Scientist: The target is the quinol monooxygenase YgiN from Acidaminobacter, and the binder is a nanobody.

Target sequence: MIKVVSKNQVPTENIEAFKALAAKMVEETVKEDGCIDYALFEDESNPNVLVFVETWESKAHLEAHFQAPHFKLYVPQMGELRTDKELSILKTV

Starting nanobody: QVQLQESGGGLVQAGGSLRLSCAASGSISSIRAATWYRQAPGKQREWVATMFKNGQVVYASSVEGRFTLSRDNAKNTVYLQMNSLKPEDTAVYYCNLKRKKRSYWGQGTQVTVSS

How does this design sit on the target?

Colleague: Every structure and outcome here is a computed prediction, with nothing measured in an assay. Numbering runs sequentially along each chain, without an antibody scheme.

The nanobody lies against a mostly helical surface. In its CDR2, Phe52 rests on the target's Leu21, Gln77 and Leu81, Gln56 meets target Tyr74, and Val58 touches target Ala20, Leu21 and Lys24. Framework Trp47 covers target Glu16, Ala17 and Ala20. The target's Glu80 forms a salt bridge with Arg32 of CDR1, and its backbone takes a hydrogen bond from Lys98 of CDR3.

Scientist: With that as the baseline, what does the nanobody mutation p.Gln56His do?

Colleague: Predicted affinity falls sharply. Glutamine lies against target Tyr74, whereas with histidine the nanobody has no reliable placement. That leaves no new contacts from which to read a cause.

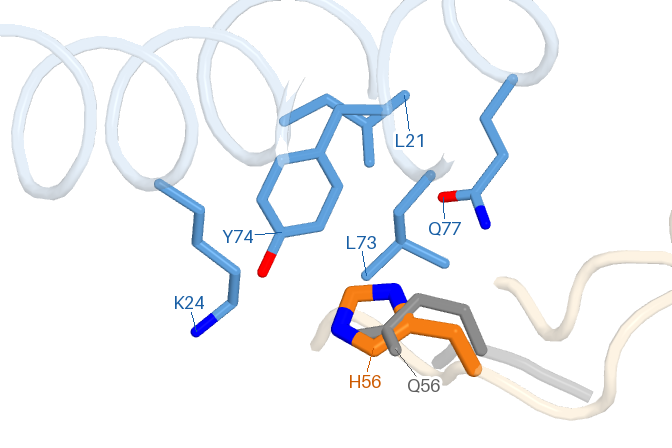
The p.Gln56His site, with the old side chain in gray, the new one in orange, and target residues including Leu73 and Tyr74 in blue. Here and below, any dashes link polar atoms that lie close in one sampled model; the description keeps to bonds found in a majority of the models.

Scientist: What about p.Lys53Arg, also in CDR2?

Colleague: This variant is inferior by the score. Both side chains are positively charged and neither keeps a stable contact with the target, so the contacts don't explain the loss.

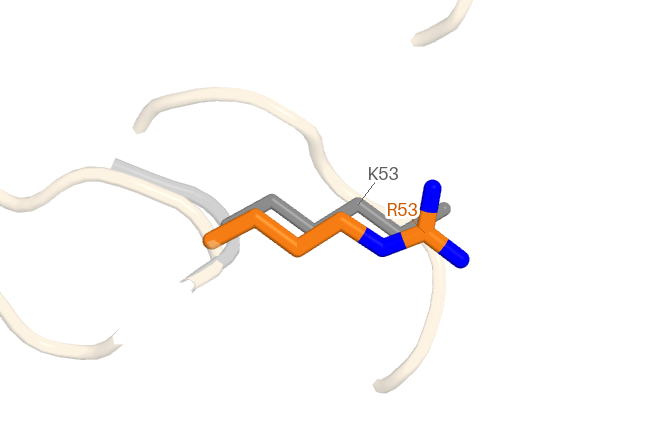
A close-up of p.Lys53Arg, with no target residue near enough to be drawn.

Scientist: How does p.Gln56Tyr fare?

Colleague: Predicted affinity rises, and this becomes the baseline. Where glutamine reaches only target Tyr74, tyrosine also meets Leu21 and Leu73. Its broad aromatic ring probably suits this hydrophobic patch better than a polar amide does. Elsewhere, binder Glu64 gains a salt bridge with target Lys24, while binder Val58 loses touch with that lysine.

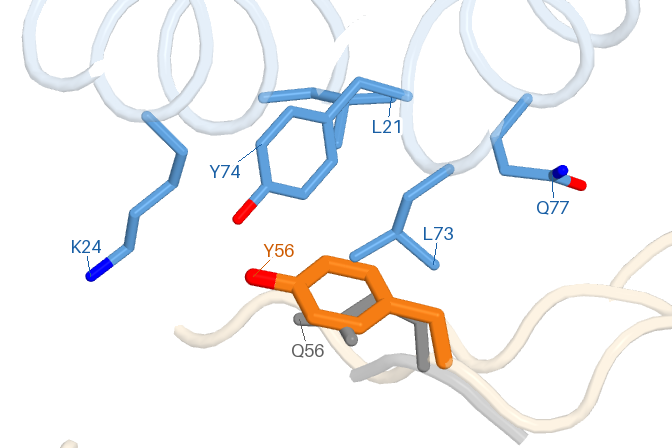
The p.Gln56Tyr mutation beside target Leu21, Leu73 and Tyr74.

Scientist: With Tyr56 in place, what happens with p.Phe52Asp?

Colleague: It is predicted to impair binding severely. In the baseline, Phe52 nestles among target Leu21, Gln77, Glu80 and Leu81, but the variant has no dependable pose. Aspartate would remove the ring from the leucines and put a negative charge near Glu80, and both are likely to be costly.

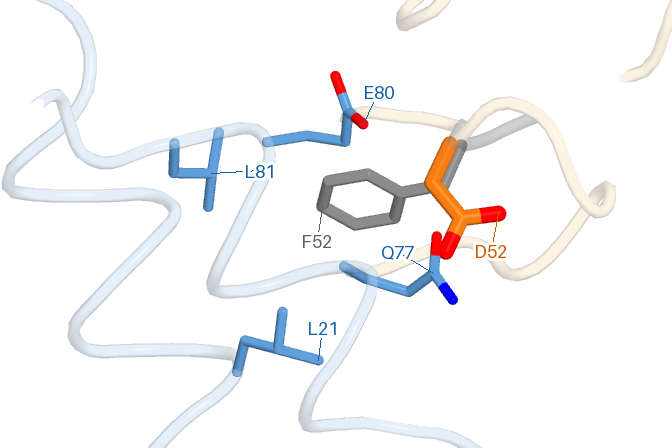
The p.Phe52Asp variant laid onto the baseline pose, with target Leu21, Gln77, Glu80 and Leu81.

Scientist: And the opposite charge, p.Phe52Lys?

Colleague: Predicted affinity is far lower, and the complex is too uncertain to describe. Lysine could in principle pair with target Glu80, but a flexible, charged chain seems a poor substitute for a ring against Leu21 and Leu81.

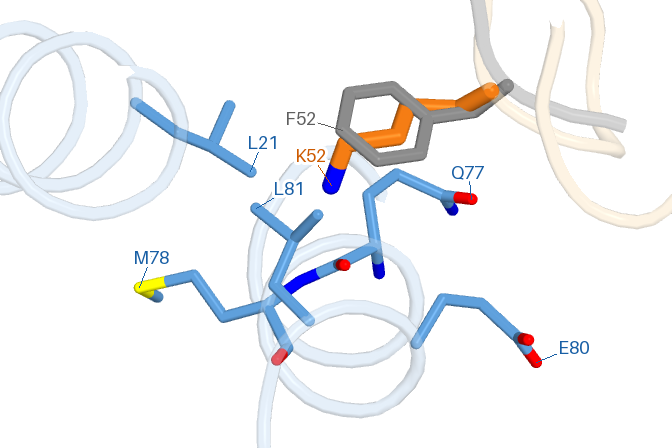
The p.Phe52Lys variant superimposed on the baseline pose, near target Leu21, Met78, Glu80 and Leu81.

Scientist: What does p.Phe52Trp give?

Colleague: A variant that is far inferior by the score. Tryptophan is aromatic too, yet no trustworthy arrangement replaces the phenylalanine's contacts. I infer that size and shape matter here, and that the larger ring system fits poorly.

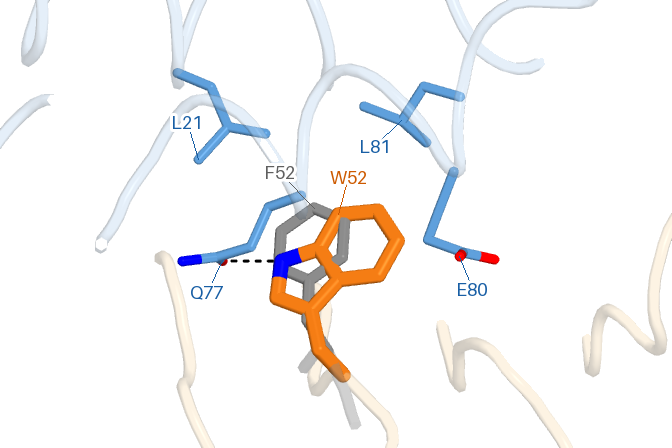
A view of p.Phe52Trp among target Leu21, Gln77, Glu80 and Leu81.

Scientist: How about p.Phe52Arg?

Colleague: Predicted affinity falls steeply, so Phe52 stays. The nanobody's position is again unresolved. As with lysine, any attraction to target Glu80 apparently cannot repay the loss of a compact nonpolar ring against the leucines.

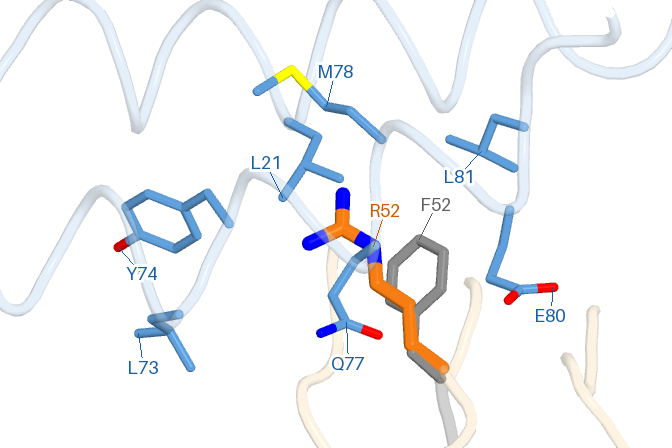
The p.Phe52Arg variant placed on the baseline pose, with target residues including Leu21, Gln77, Glu80 and Leu81.

Scientist: Back at position 56, what is the effect of p.Tyr56Asn?

Colleague: It is predicted to impair binding greatly. Tyrosine's contacts with target Leu21, Leu73 and Tyr74 disappear, and the shorter asparagine instead touches target Gln77 and hydrogen-bonds to it. Binder Asn54 also bonds to Gln77, and Val58 regains target Lys24. These gains seem too small to offset uncovering the hydrophobic patch, perhaps because surface hydrogen bonds largely replace ones already made with water.

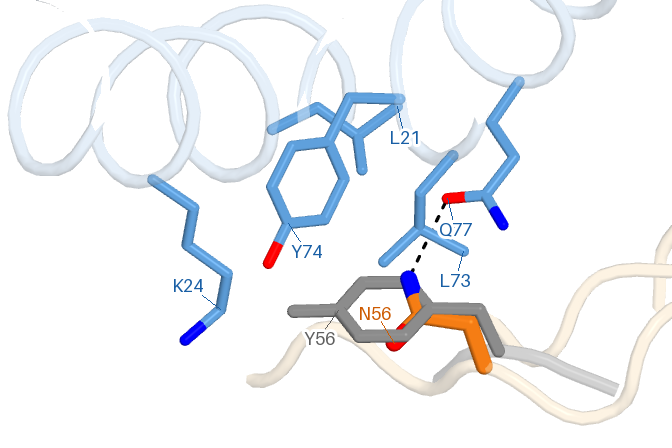
The p.Tyr56Asn mutation with target Leu21, Leu73, Tyr74 and Gln77.

Scientist: Further along CDR2, what does p.Val58Ile do?

Colleague: Predicted affinity is higher, and Ile58 joins Tyr56 in the baseline. Valine touches target Ala20 and Leu21, and isoleucine keeps both while extending to Lys24. Binder Trp47 also gains a backbone hydrogen bond with target Glu16. The extra carbon plausibly fills space along the helix while preserving valine's branched shape. Although lysine ends in a charge, its hydrocarbon stem can make a good partner for an aliphatic side chain.

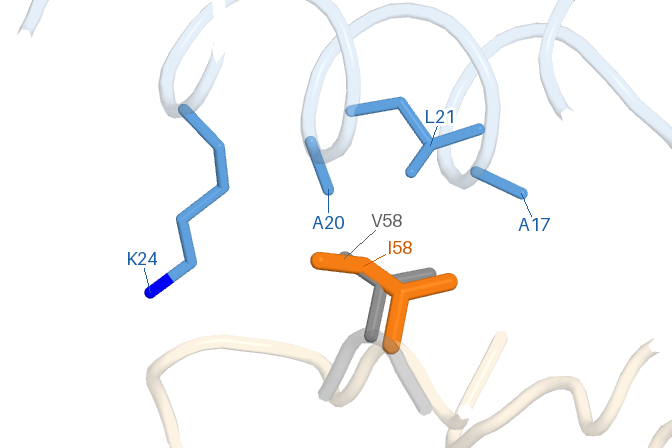
A close-up of p.Val58Ile with target Ala17, Ala20, Leu21 and Lys24.

Scientist: On that baseline, how does p.Tyr56Arg compare?

Colleague: It is greatly inferior by the score. The ring that covers target Leu21, Leu73 and Tyr74 is gone, and no convincing pose emerges. Arginine has ample length, but its charged tip is probably ill suited to that patch.

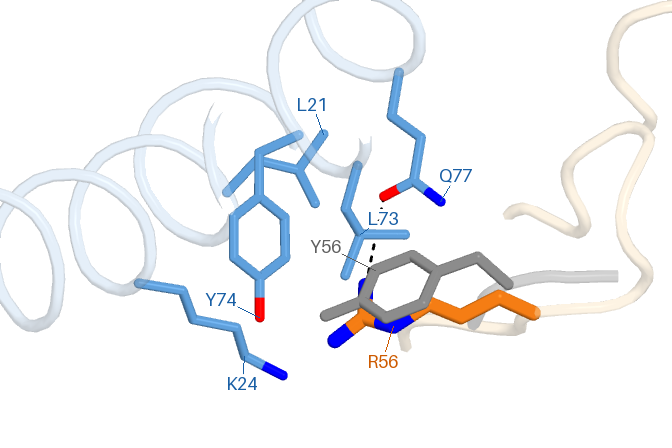
The p.Tyr56Arg site, showing target Leu21, Lys24, Leu73 and Tyr74.

Scientist: What happens in CDR3 with p.Lys98Tyr?

Colleague: This mutation is predicted to improve binding, and it is carried forward. Lysine's hydrogen bond to the backbone of target Glu80 gives way to a tyrosine lying against target Pro11, Asn14 and Leu81. Other contacts appear too: binder Thr50 with target Ala17, binder Asn96 with target Glu13, and binder Lys101 with target Thr83.

In exchange, the binder loses the Trp47 backbone bond to Glu16, the Tyr56 contact with Leu21 and the Glu64 salt bridge to Lys24. A ring against proline and leucine is a plausible source of the gain, though the wider adjustment may contribute.

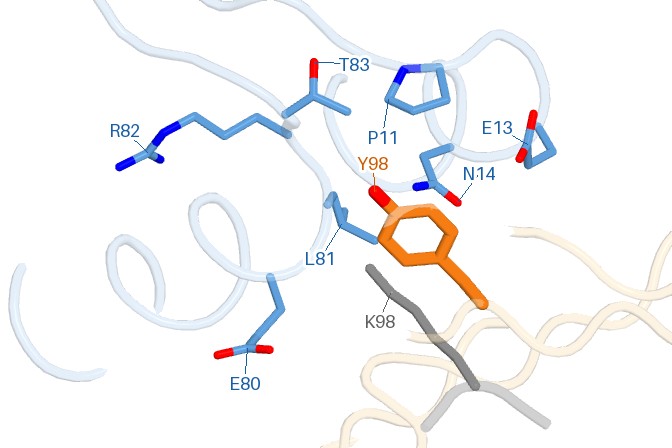
The p.Lys98Tyr mutation amid target Pro11, Asn14, Glu80 and Leu81.

Scientist: And p.Asn54Thr, in CDR2?

Colleague: Predicted affinity is essentially unchanged, so the baseline keeps Asn54. Either side chain only grazes target Gln77, which may be why the swap matters little. Binder Tyr56 picks up a contact with Gln77 without evident benefit.

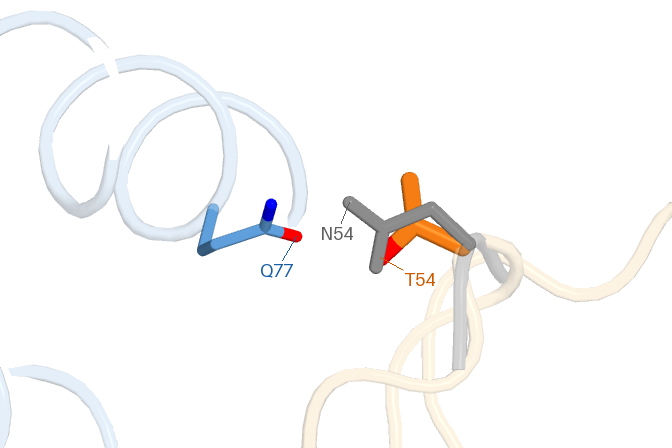
A view of p.Asn54Thr next to target Gln77.

Scientist: What does p.Lys53Arg do on the present baseline?

Colleague: It comes out about level by the score and is not kept. Lysine has no lasting target contact, while arginine now forms a salt bridge with target Glu80. The cost of shedding water and fixing a flexible chain may cancel that attraction. The same mutation lowers predicted affinity in the starting design, so its effect depends on the surrounding sequence.

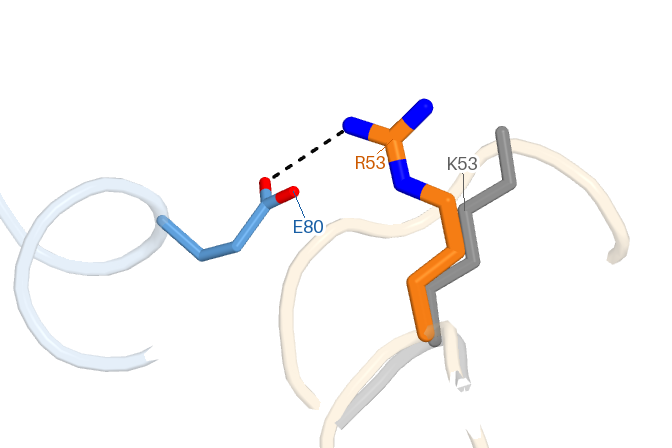
The p.Lys53Arg mutation alongside target Glu80.

Scientist: How does p.Tyr98Pro turn out?

Colleague: Predicted affinity falls a long way. Proline keeps none of tyrosine's contacts with target Pro11, Asn14 and Leu81. Binder Arg32 also loses its hold on target Glu80, salt bridge included, and Thr50 leaves target Ala17. Binder Lys53 now touches Glu80 and makes a backbone hydrogen bond with it, but that doesn't compensate. Proline restricts the backbone and lacks an amide hydrogen, so it may distort CDR3 as well as removing the aromatic ring.

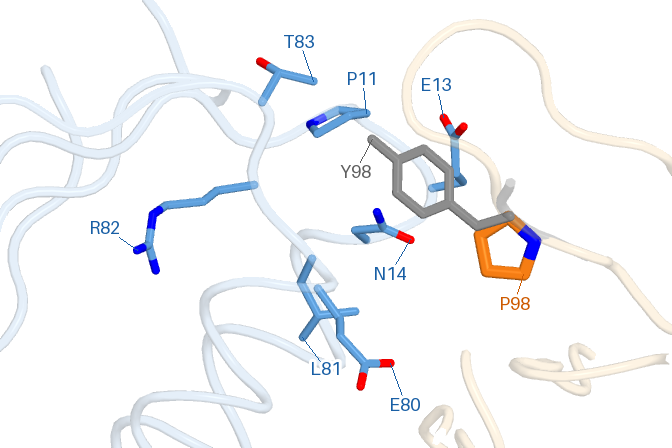
A close-up of p.Tyr98Pro with target Pro11, Asn14, Glu80 and Leu81.

Scientist: What about p.Ile58Phe?

Colleague: Predicted affinity is much lower. Phenylalanine retains target Leu21 and Lys24 but trades Ala20 for Tyr74. Meanwhile, binder Tyr56 loses Tyr74 and Thr50 loses target Ala17, although Trp47 recovers its backbone bond with target Glu16. The bulkier ring appears to compete with Tyr56 for the same surface.

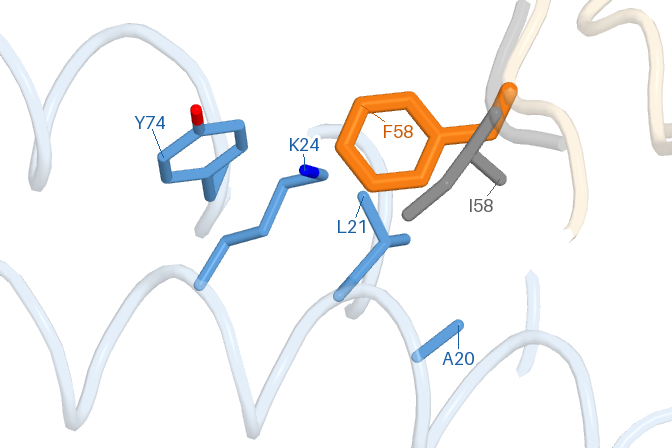
The p.Ile58Phe site with target Ala20, Leu21, Lys24 and Tyr74.

Scientist: And p.Ile58Tyr?

Colleague: It is predicted to impair binding heavily, and Ile58 stays. Isoleucine fits against target Ala20, Leu21 and Lys24, whereas the tyrosine variant cannot be placed with any certainty. Together with phenylalanine, it suggests that an aromatic ring is too bulky here.

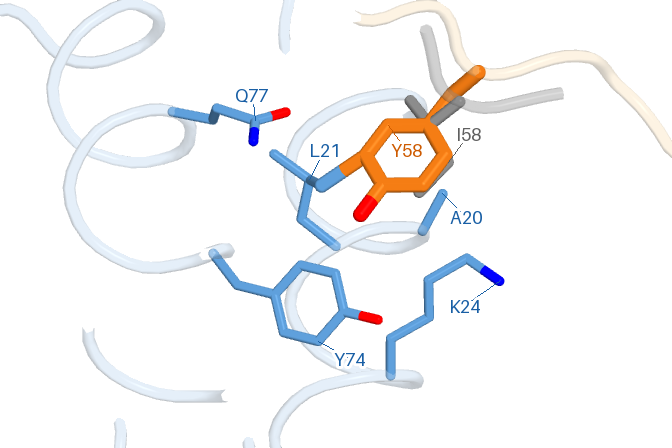
The p.Ile58Tyr mutation near target Ala20, Leu21, Lys24, Tyr74 and Gln77.

Scientist: Which design is best overall?

Colleague: The one carrying p.Gln56Tyr/p.Val58Ile/p.Lys98Tyr. Its predicted affinity is far higher than the starting design's, and its interface is modelled with confidence.

Final nanobody: QVQLQESGGGLVQAGGSLRLSCAASGSISSIRAATWYRQAPGKQREWVATMFKNGYVIYASSVEGRFTLSRDNAKNTVYLQMNSLKPEDTAVYYCNLYRKKRSYWGQGTQVTVSS

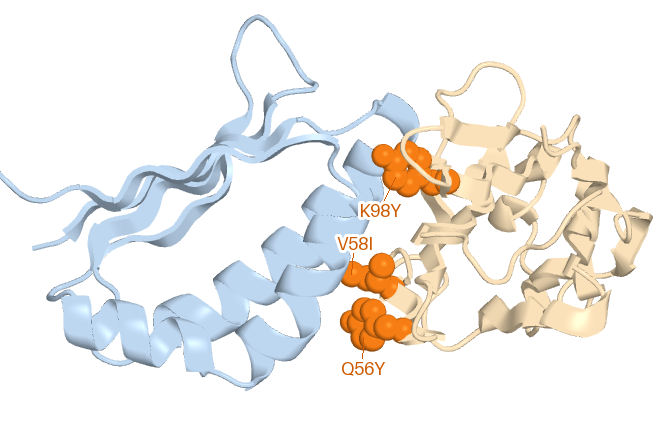
The whole final complex, with the target in pale blue, the nanobody in pale orange, and the changed side chains Tyr56, Ile58 and Tyr98 as orange spheres.

Scientist: So what does this target want from a binder?

Colleague: The predictions favor well-fitted nonpolar contact with its helices, much of it from CDR2. They prefer phenylalanine at binder position 52, against target Leu21 and Leu81, and tyrosine at 56, against target Leu73 and Tyr74. At 58 they favor the branched aliphatic isoleucine, spanning target Ala20, Leu21 and Lys24. In CDR3 they favor tyrosine at 98, reaching target Pro11, Asn14 and Leu81.

Around these, binder Arg32 pairs with target Glu80, Trp47 and Thr50 cover the area around target Ala17, and binder Tyr37, Asn96, Ser103 and Trp105 gather at target Glu13. No variant alters those positions, so their preferences remain open.

The predictions argue against charge or a larger ring at 52, histidine, asparagine or arginine at 56, aromatic bulk at 58, and proline at 98. The conservative swaps at 53 and 54 offer no gain, even with a new salt bridge. Overall, they favor covering the target's hydrophobic patches with side chains large enough to reach them without crowding their neighbors.